The target was a bacterial THUMP domain-containing protein, or possibly a single domain of it. Its binding site comprised a stretch of strand, a polar helix and neighbouring loops.

Target sequence: MKDWNVVVTSYMHQEKRLLQELRGLGEFQPTGFRAVLIGQVHDIVEFLEILRERCEKKPFLPELLSSVVPIRKVFPFTLDNLMARLQEEALALGPEIGDRAFYVRMQRRGHKGELSSQEVEQALDQFLKEELSGRGQKCHIDFVAPEAIVVVETVHNQCGLGLVTRELKERYPFIKIK

Starting minibinder, 78 residues: DDEDDPVNETGEENHYRYYGFGALQELLQSEKYAGNPAIKALKEKLQGNEPKTKQERKELVKYMKKTGAIKVWSEAQQ

All structures were predicted, and each outcome reflects a computed assessment of the interface rather than a measurement.

In the starting design, Asn14, His15 and Tyr18 of the binder's first helix gathered around target Phe143, while binder Arg17 formed a salt bridge with target Glu121. The binder's N-terminal loop reached target Gln107 and Lys112. Each mutant was made from and compared with the parent sequence, meaning the best design up to that point.

The mutant carrying D4M, P6V and R17L scored below the parent sequence. The backbone of binder Asp4 had hydrogen-bonded to target Gln107, whereas binder Pro6 had no stable partner. The mutant could not be placed reliably, but leucine cannot maintain the salt bridge to target Glu121, which may have contributed.

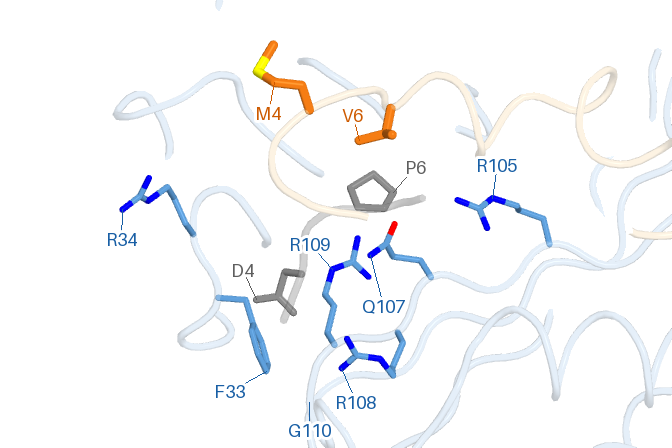
D4M and P6V overlaid on the parent pose near target Arg105 and Gln107, with old side chains in gray, new ones in orange and target residues in blue. Here and below, any dashes link polar atoms that lie close in one sampled model; some don't hold up in repeat predictions, and the text doesn't count them.

With E3T, E12V and H15Y, the modelled interface deteriorated. Binder Glu3 had only grazed the target, while binder Glu12 and His15 had rested against target Val144 and Phe143, respectively. No dependable pose emerged to show which change mattered.

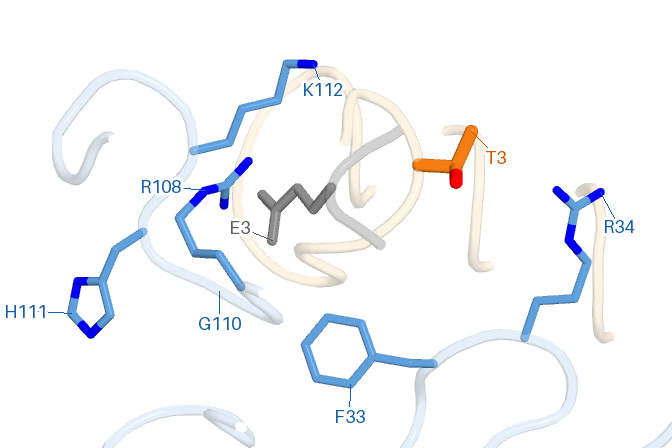
E3T near target Phe33, Arg108 and Gly110.

S74K alone was predicted to destabilize the complex. Ser74, in the binder's fifth helix, had made marginal contact with target Asp142. Lysine might in principle pair with that carboxylate, but its placement was uncertain, and the contacts did not explain the result.

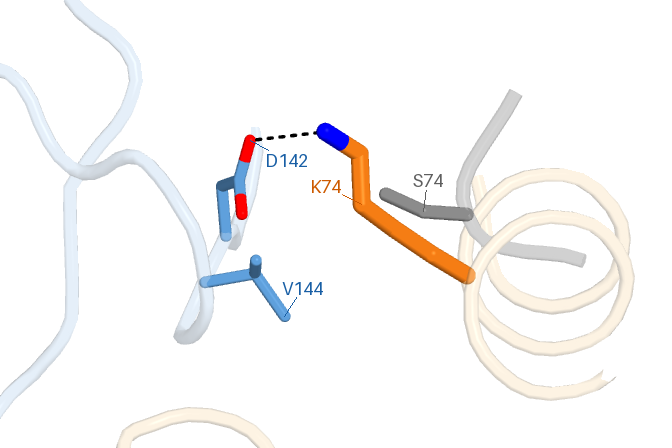
S74K beside target Asp142 and Val144.

The combination of D1N, E3D and P6D scored about level with the parent sequence and was not retained. In the binder's loop, Asn1 lay against target Arg34, the Asp3 backbone hydrogen-bonded to target Arg108, and Asp6 met target Gln118. Binder Asp2 also bonded to the backbone of target Gly110. Additional contacts thus did not guarantee a better prediction.

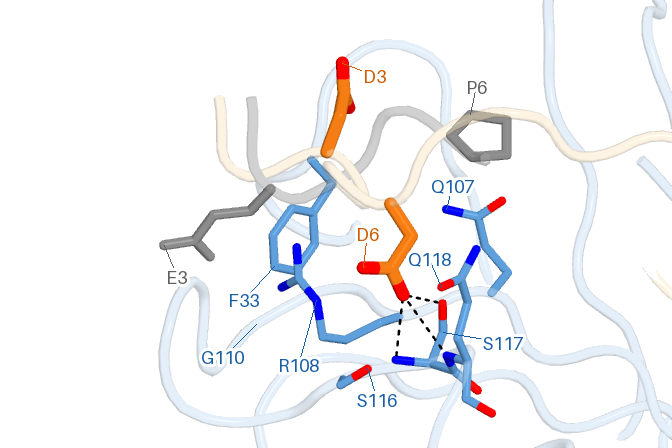
E3D and P6D with target Arg108, Ser117 and Gln118.

Introducing P6S, E12M and H15L caused the modelled interface to deteriorate. The two helix changes put hydrophobic side chains where the binder had met target Val144 and Phe143. Although this seems chemically compatible, the mutant had no well-defined binding mode, and the cause remained unclear.

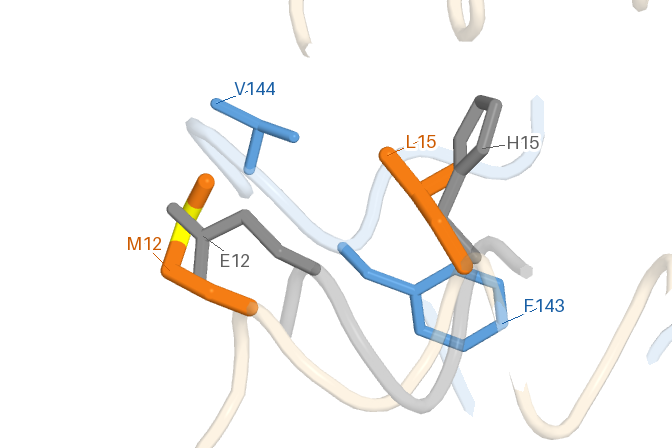
H15L and E12M beside target Phe143 and Val144.

The V7L, N14I and S74W mutant also scored below the parent sequence. Binder Val7 had brushed target Arg105 and Lys178, and binder Asn14 had leaned on target Phe143. All three changes added hydrophobic bulk near charged target groups, a possible mismatch that the uncertain pose could not confirm.

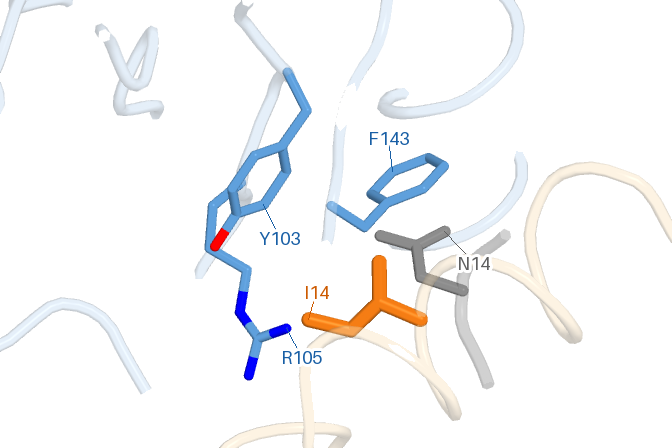
N14I near target Tyr103, Arg105 and Phe143.

Together, D1S, Y18I and S74Y were predicted to destabilize the complex. Of the binder residues replaced, Tyr18 had been the most engaged, lying against target Asp125 and Phe143 and hydrogen-bonding to target Gln126. Isoleucine lacks both its ring and its hydroxyl, a plausible cost, although this change was not isolated and no reliable pose was obtained.

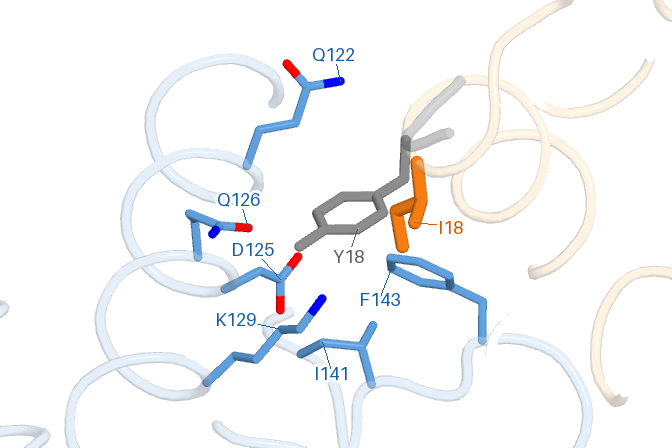
Y18I overlaid on the parent pose near target Asp125, Gln126 and Phe143.

The modelled interface deteriorated with D1Y, P6I and Q78F. Binder Asp1 had skimmed target Arg34, and the binder's terminal Gln78 had rested on target His140. Aromatic rings can stack on either partner, but the prediction was too uncertain to support such pairing.

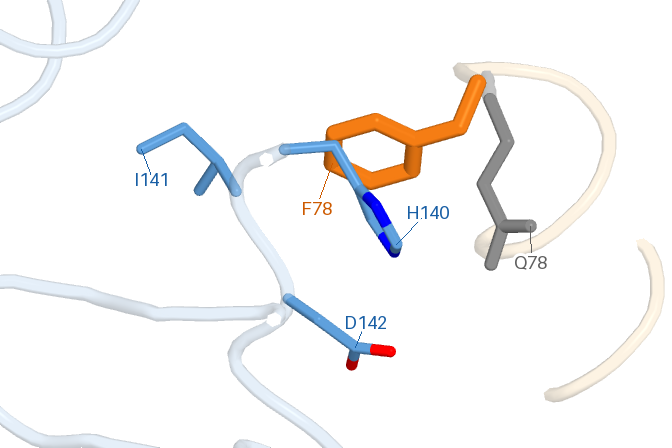
Q78F overlaid on the parent pose near target His140, Ile141 and Asp142.

The single change G11I scored below the parent sequence. Gly11, in the binder's first helix, had lain just within reach of target Phe143 and Val144. The mutant's position on the target was unresolved; isoleucine branches close to the backbone and may have fitted this helical site poorly.

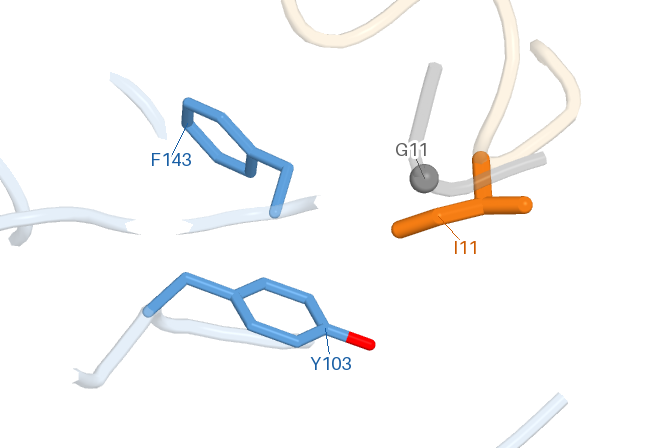
G11I overlaid on the parent pose beside target Tyr103 and Phe143.

With E3Y, G11L and N14R, the modelled interface improved greatly, and this mutant became the parent sequence. Binder Tyr3 turned a glancing contact into packing against target Arg109 and a hydrogen bond from its own backbone to target Arg108. Binder Leu11 lay against target Tyr103 and Phe143, perhaps fitting where isoleucine had not because it branches farther out. Binder Arg14 preserved the asparagine's contact with Phe143 and extended across the target, touching Tyr103, hydrogen-bonding to the Val104 backbone and forming salt bridges with Glu121 and Asp125. Arginine's long aliphatic stem and charged tip suit such a patch of rings and acids, although the gain could not be assigned to any one change.

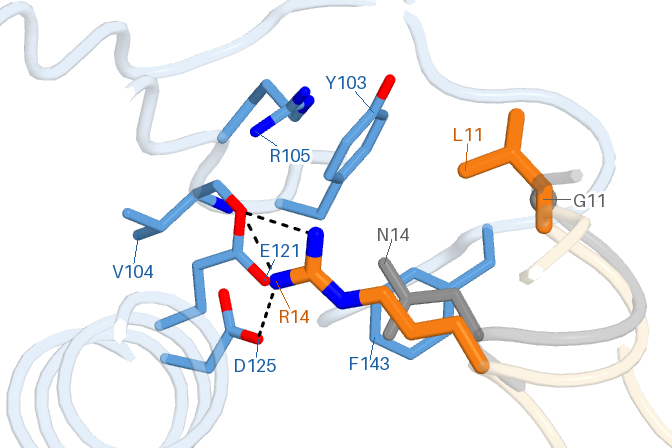
N14R and G11L among target Tyr103, Glu121, Asp125 and Phe143.

On this background, H15F was predicted to destabilize the complex severely. Binder His15 had sat against target Phe143, and with phenylalanine no trustworthy pose remained. The smaller, polar imidazole may have fitted better, but the contacts did not reveal why.

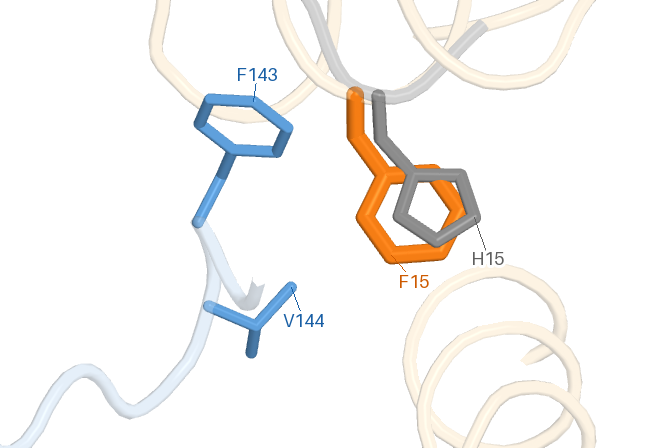
H15F beside target Phe143 and Val144.

The S74R mutant scored far below the parent sequence. Binder Ser74 had by now been hydrogen-bonded to target Asp142 and packed against target Val144, whereas arginine found no lasting partner. Binder Leu11 also traded target Tyr103 for Val144, and binder Gln78 left target His140. As with lysine, a long side chain seemed poorly accommodated despite its complementary charge.

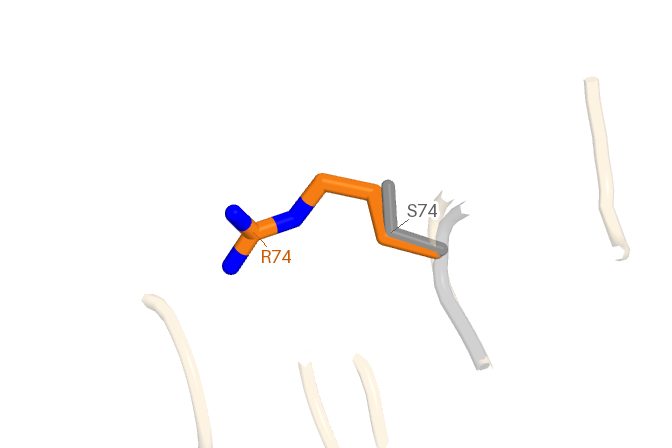
S74R with the parent binder overlaid on the new pose and no target residue close enough to draw.

R14F made the modelled interface deteriorate. Binder Phe14 still packed against target Tyr103, Glu121 and Phe143 and also reached target Arg105, but the salt bridges and the bond to the Val104 backbone of the target disappeared. Elsewhere, target Arg105 gained a salt bridge with binder Glu9 but came close to the like charge of binder Arg17. This single change suggested that packing could not replace arginine's polar interactions.

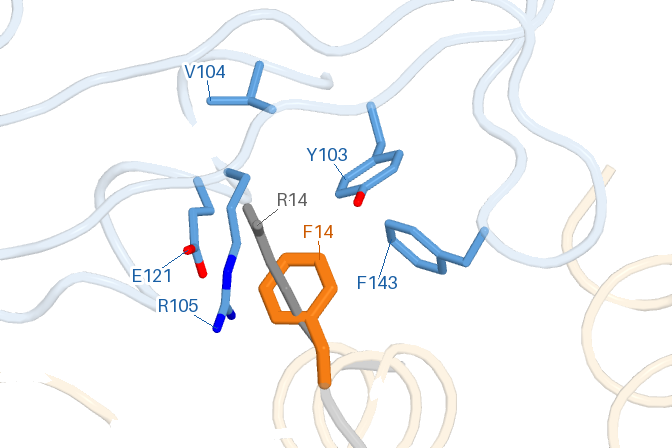
R14F near target Tyr103, Arg105, Glu121 and Phe143, with the parent binder overlaid on the new pose.

Combining L11D, H15F and Y18H was predicted to destabilize the complex strongly. All three binder positions had touched target Phe143, and the mutant could not be positioned with confidence. Aspartate put a charge where leucine had met aromatic rings, and histidine offered less surface than tyrosine, but H15F alone had already produced a large decline.

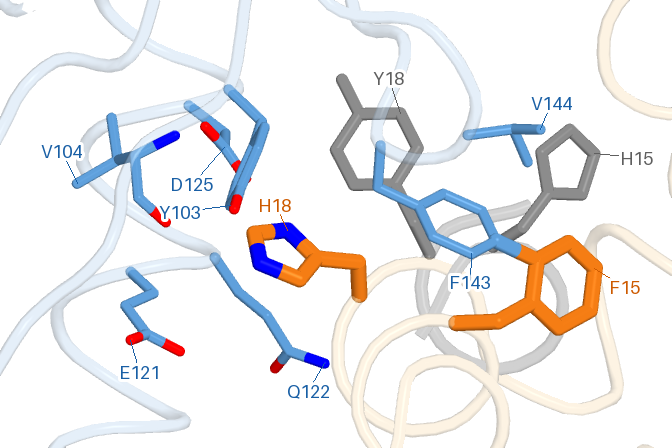
Y18H and H15F near target Gln122, Asp125 and Phe143.

P6N was predicted to stabilize the complex substantially and was carried forward. Proline had only brushed target Arg105 and Lys178. Binder Asn6 instead packed against target Arg105 and bonded to it through its own backbone, while also hydrogen-bonding to the target's Met106 backbone and to Glu121. Neighbouring binder Asp5 gained bonds to target Ser116 and Ser117, although binder Asp2 gave up some contacts with target Gly110 and His111. Removing the proline ring probably let the loop settle along the strand, with an amide able to both donate and accept hydrogen bonds.

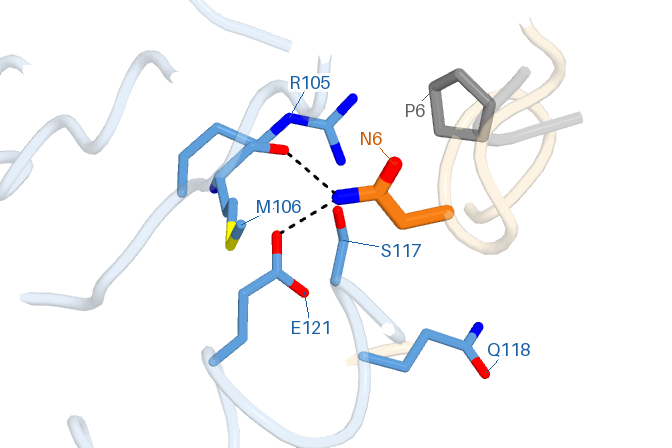
P6N among target Arg105, Met106, Ser117 and Glu121.

The mutant bearing N6D, L11S and H15M scored far below the new parent sequence. Binder Asp6 bonded to target Gln118 in place of the asparagine's partners, and binder Asp5 lost its bonds to target Ser116 and Ser117. Aspartate lacks the amide donor and may have been repelled by target Glu121. Binder Ser11 bonded to the backbone of target Phe143 but no longer reached target Tyr103, while binder Met15 stayed against the Phe143 of the target. The individual effects could not be separated.

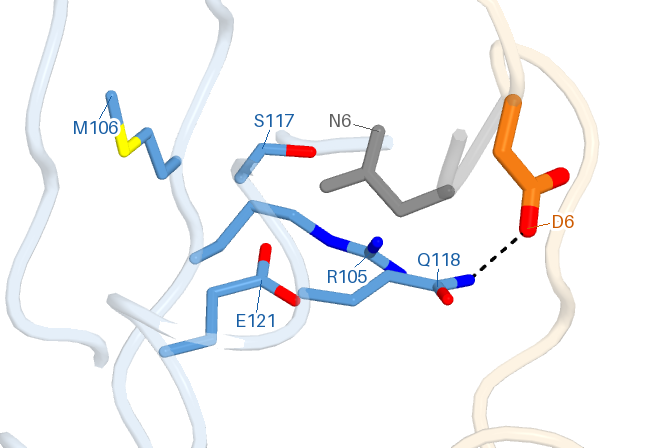
N6D near target Arg105, Gln118 and Glu121.

With D2Q, R14I and R17N, the modelled interface deteriorated sharply. Each change removed a charge involved in salt bridges: binder Asp2 had paired with target Arg108, binder Arg14 with target Glu121 and Asp125, and binder Arg17 with target Glu121. Their joint loss may explain why no credible pose was found.

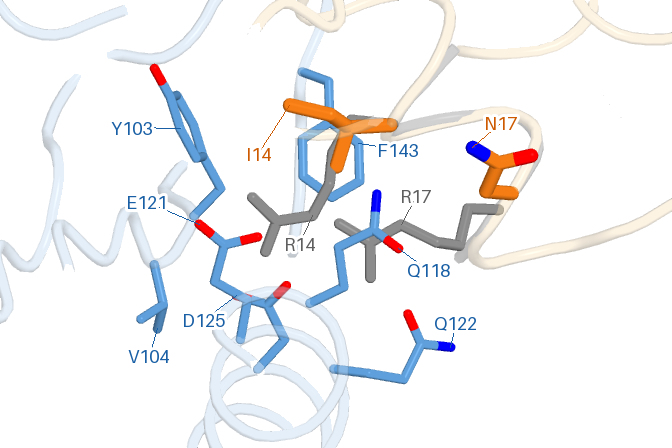
R14I and R17N overlaid on the parent pose near target Gln118, Glu121 and Asp125.

The best design overall carried E3Y, P6N, G11L and N14R. It scored far above the starting design, and its interface was predicted with confidence.

Final sequence: DDYDDNVNETLEERHYRYYGFGALQELLQSEKYAGNPAIKALKEKLQGNEPKTKQERKELVKYMKKTGAIKVWSEAQQ

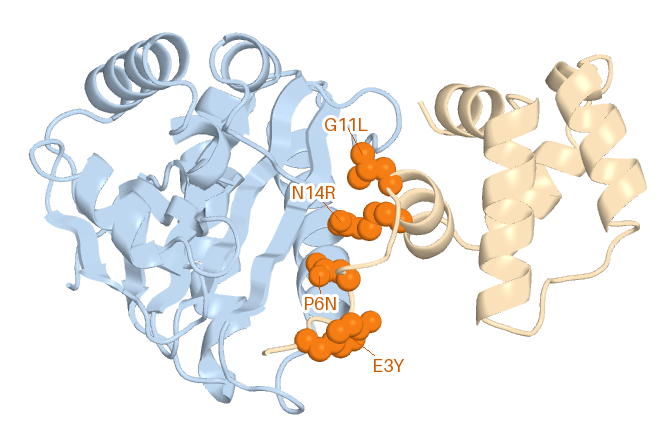
The final complex, with the target in pale blue, the binder in pale orange and side chains that differ from the start as orange spheres.

The predictions favored a binder helix that surrounded target Phe143 with an aliphatic Leu11, His15 and an aromatic Tyr18, while presenting Arg14 to target Glu121 and Asp125 and Arg17 to target Glu121. In the binder's loop, they favored a neutral amide at position 6 to hydrogen-bond along the target strand, accompanied by acidic Asp2 and Asp4 and the Tyr3 backbone at target Arg108. A small serine was preferred at binder position 74, beside target Val144. In the binder, they disfavored isoleucine at 11, phenylalanine at 14 or 15, long basic side chains at 74, and combinations that removed the salt bridges to the target's helix.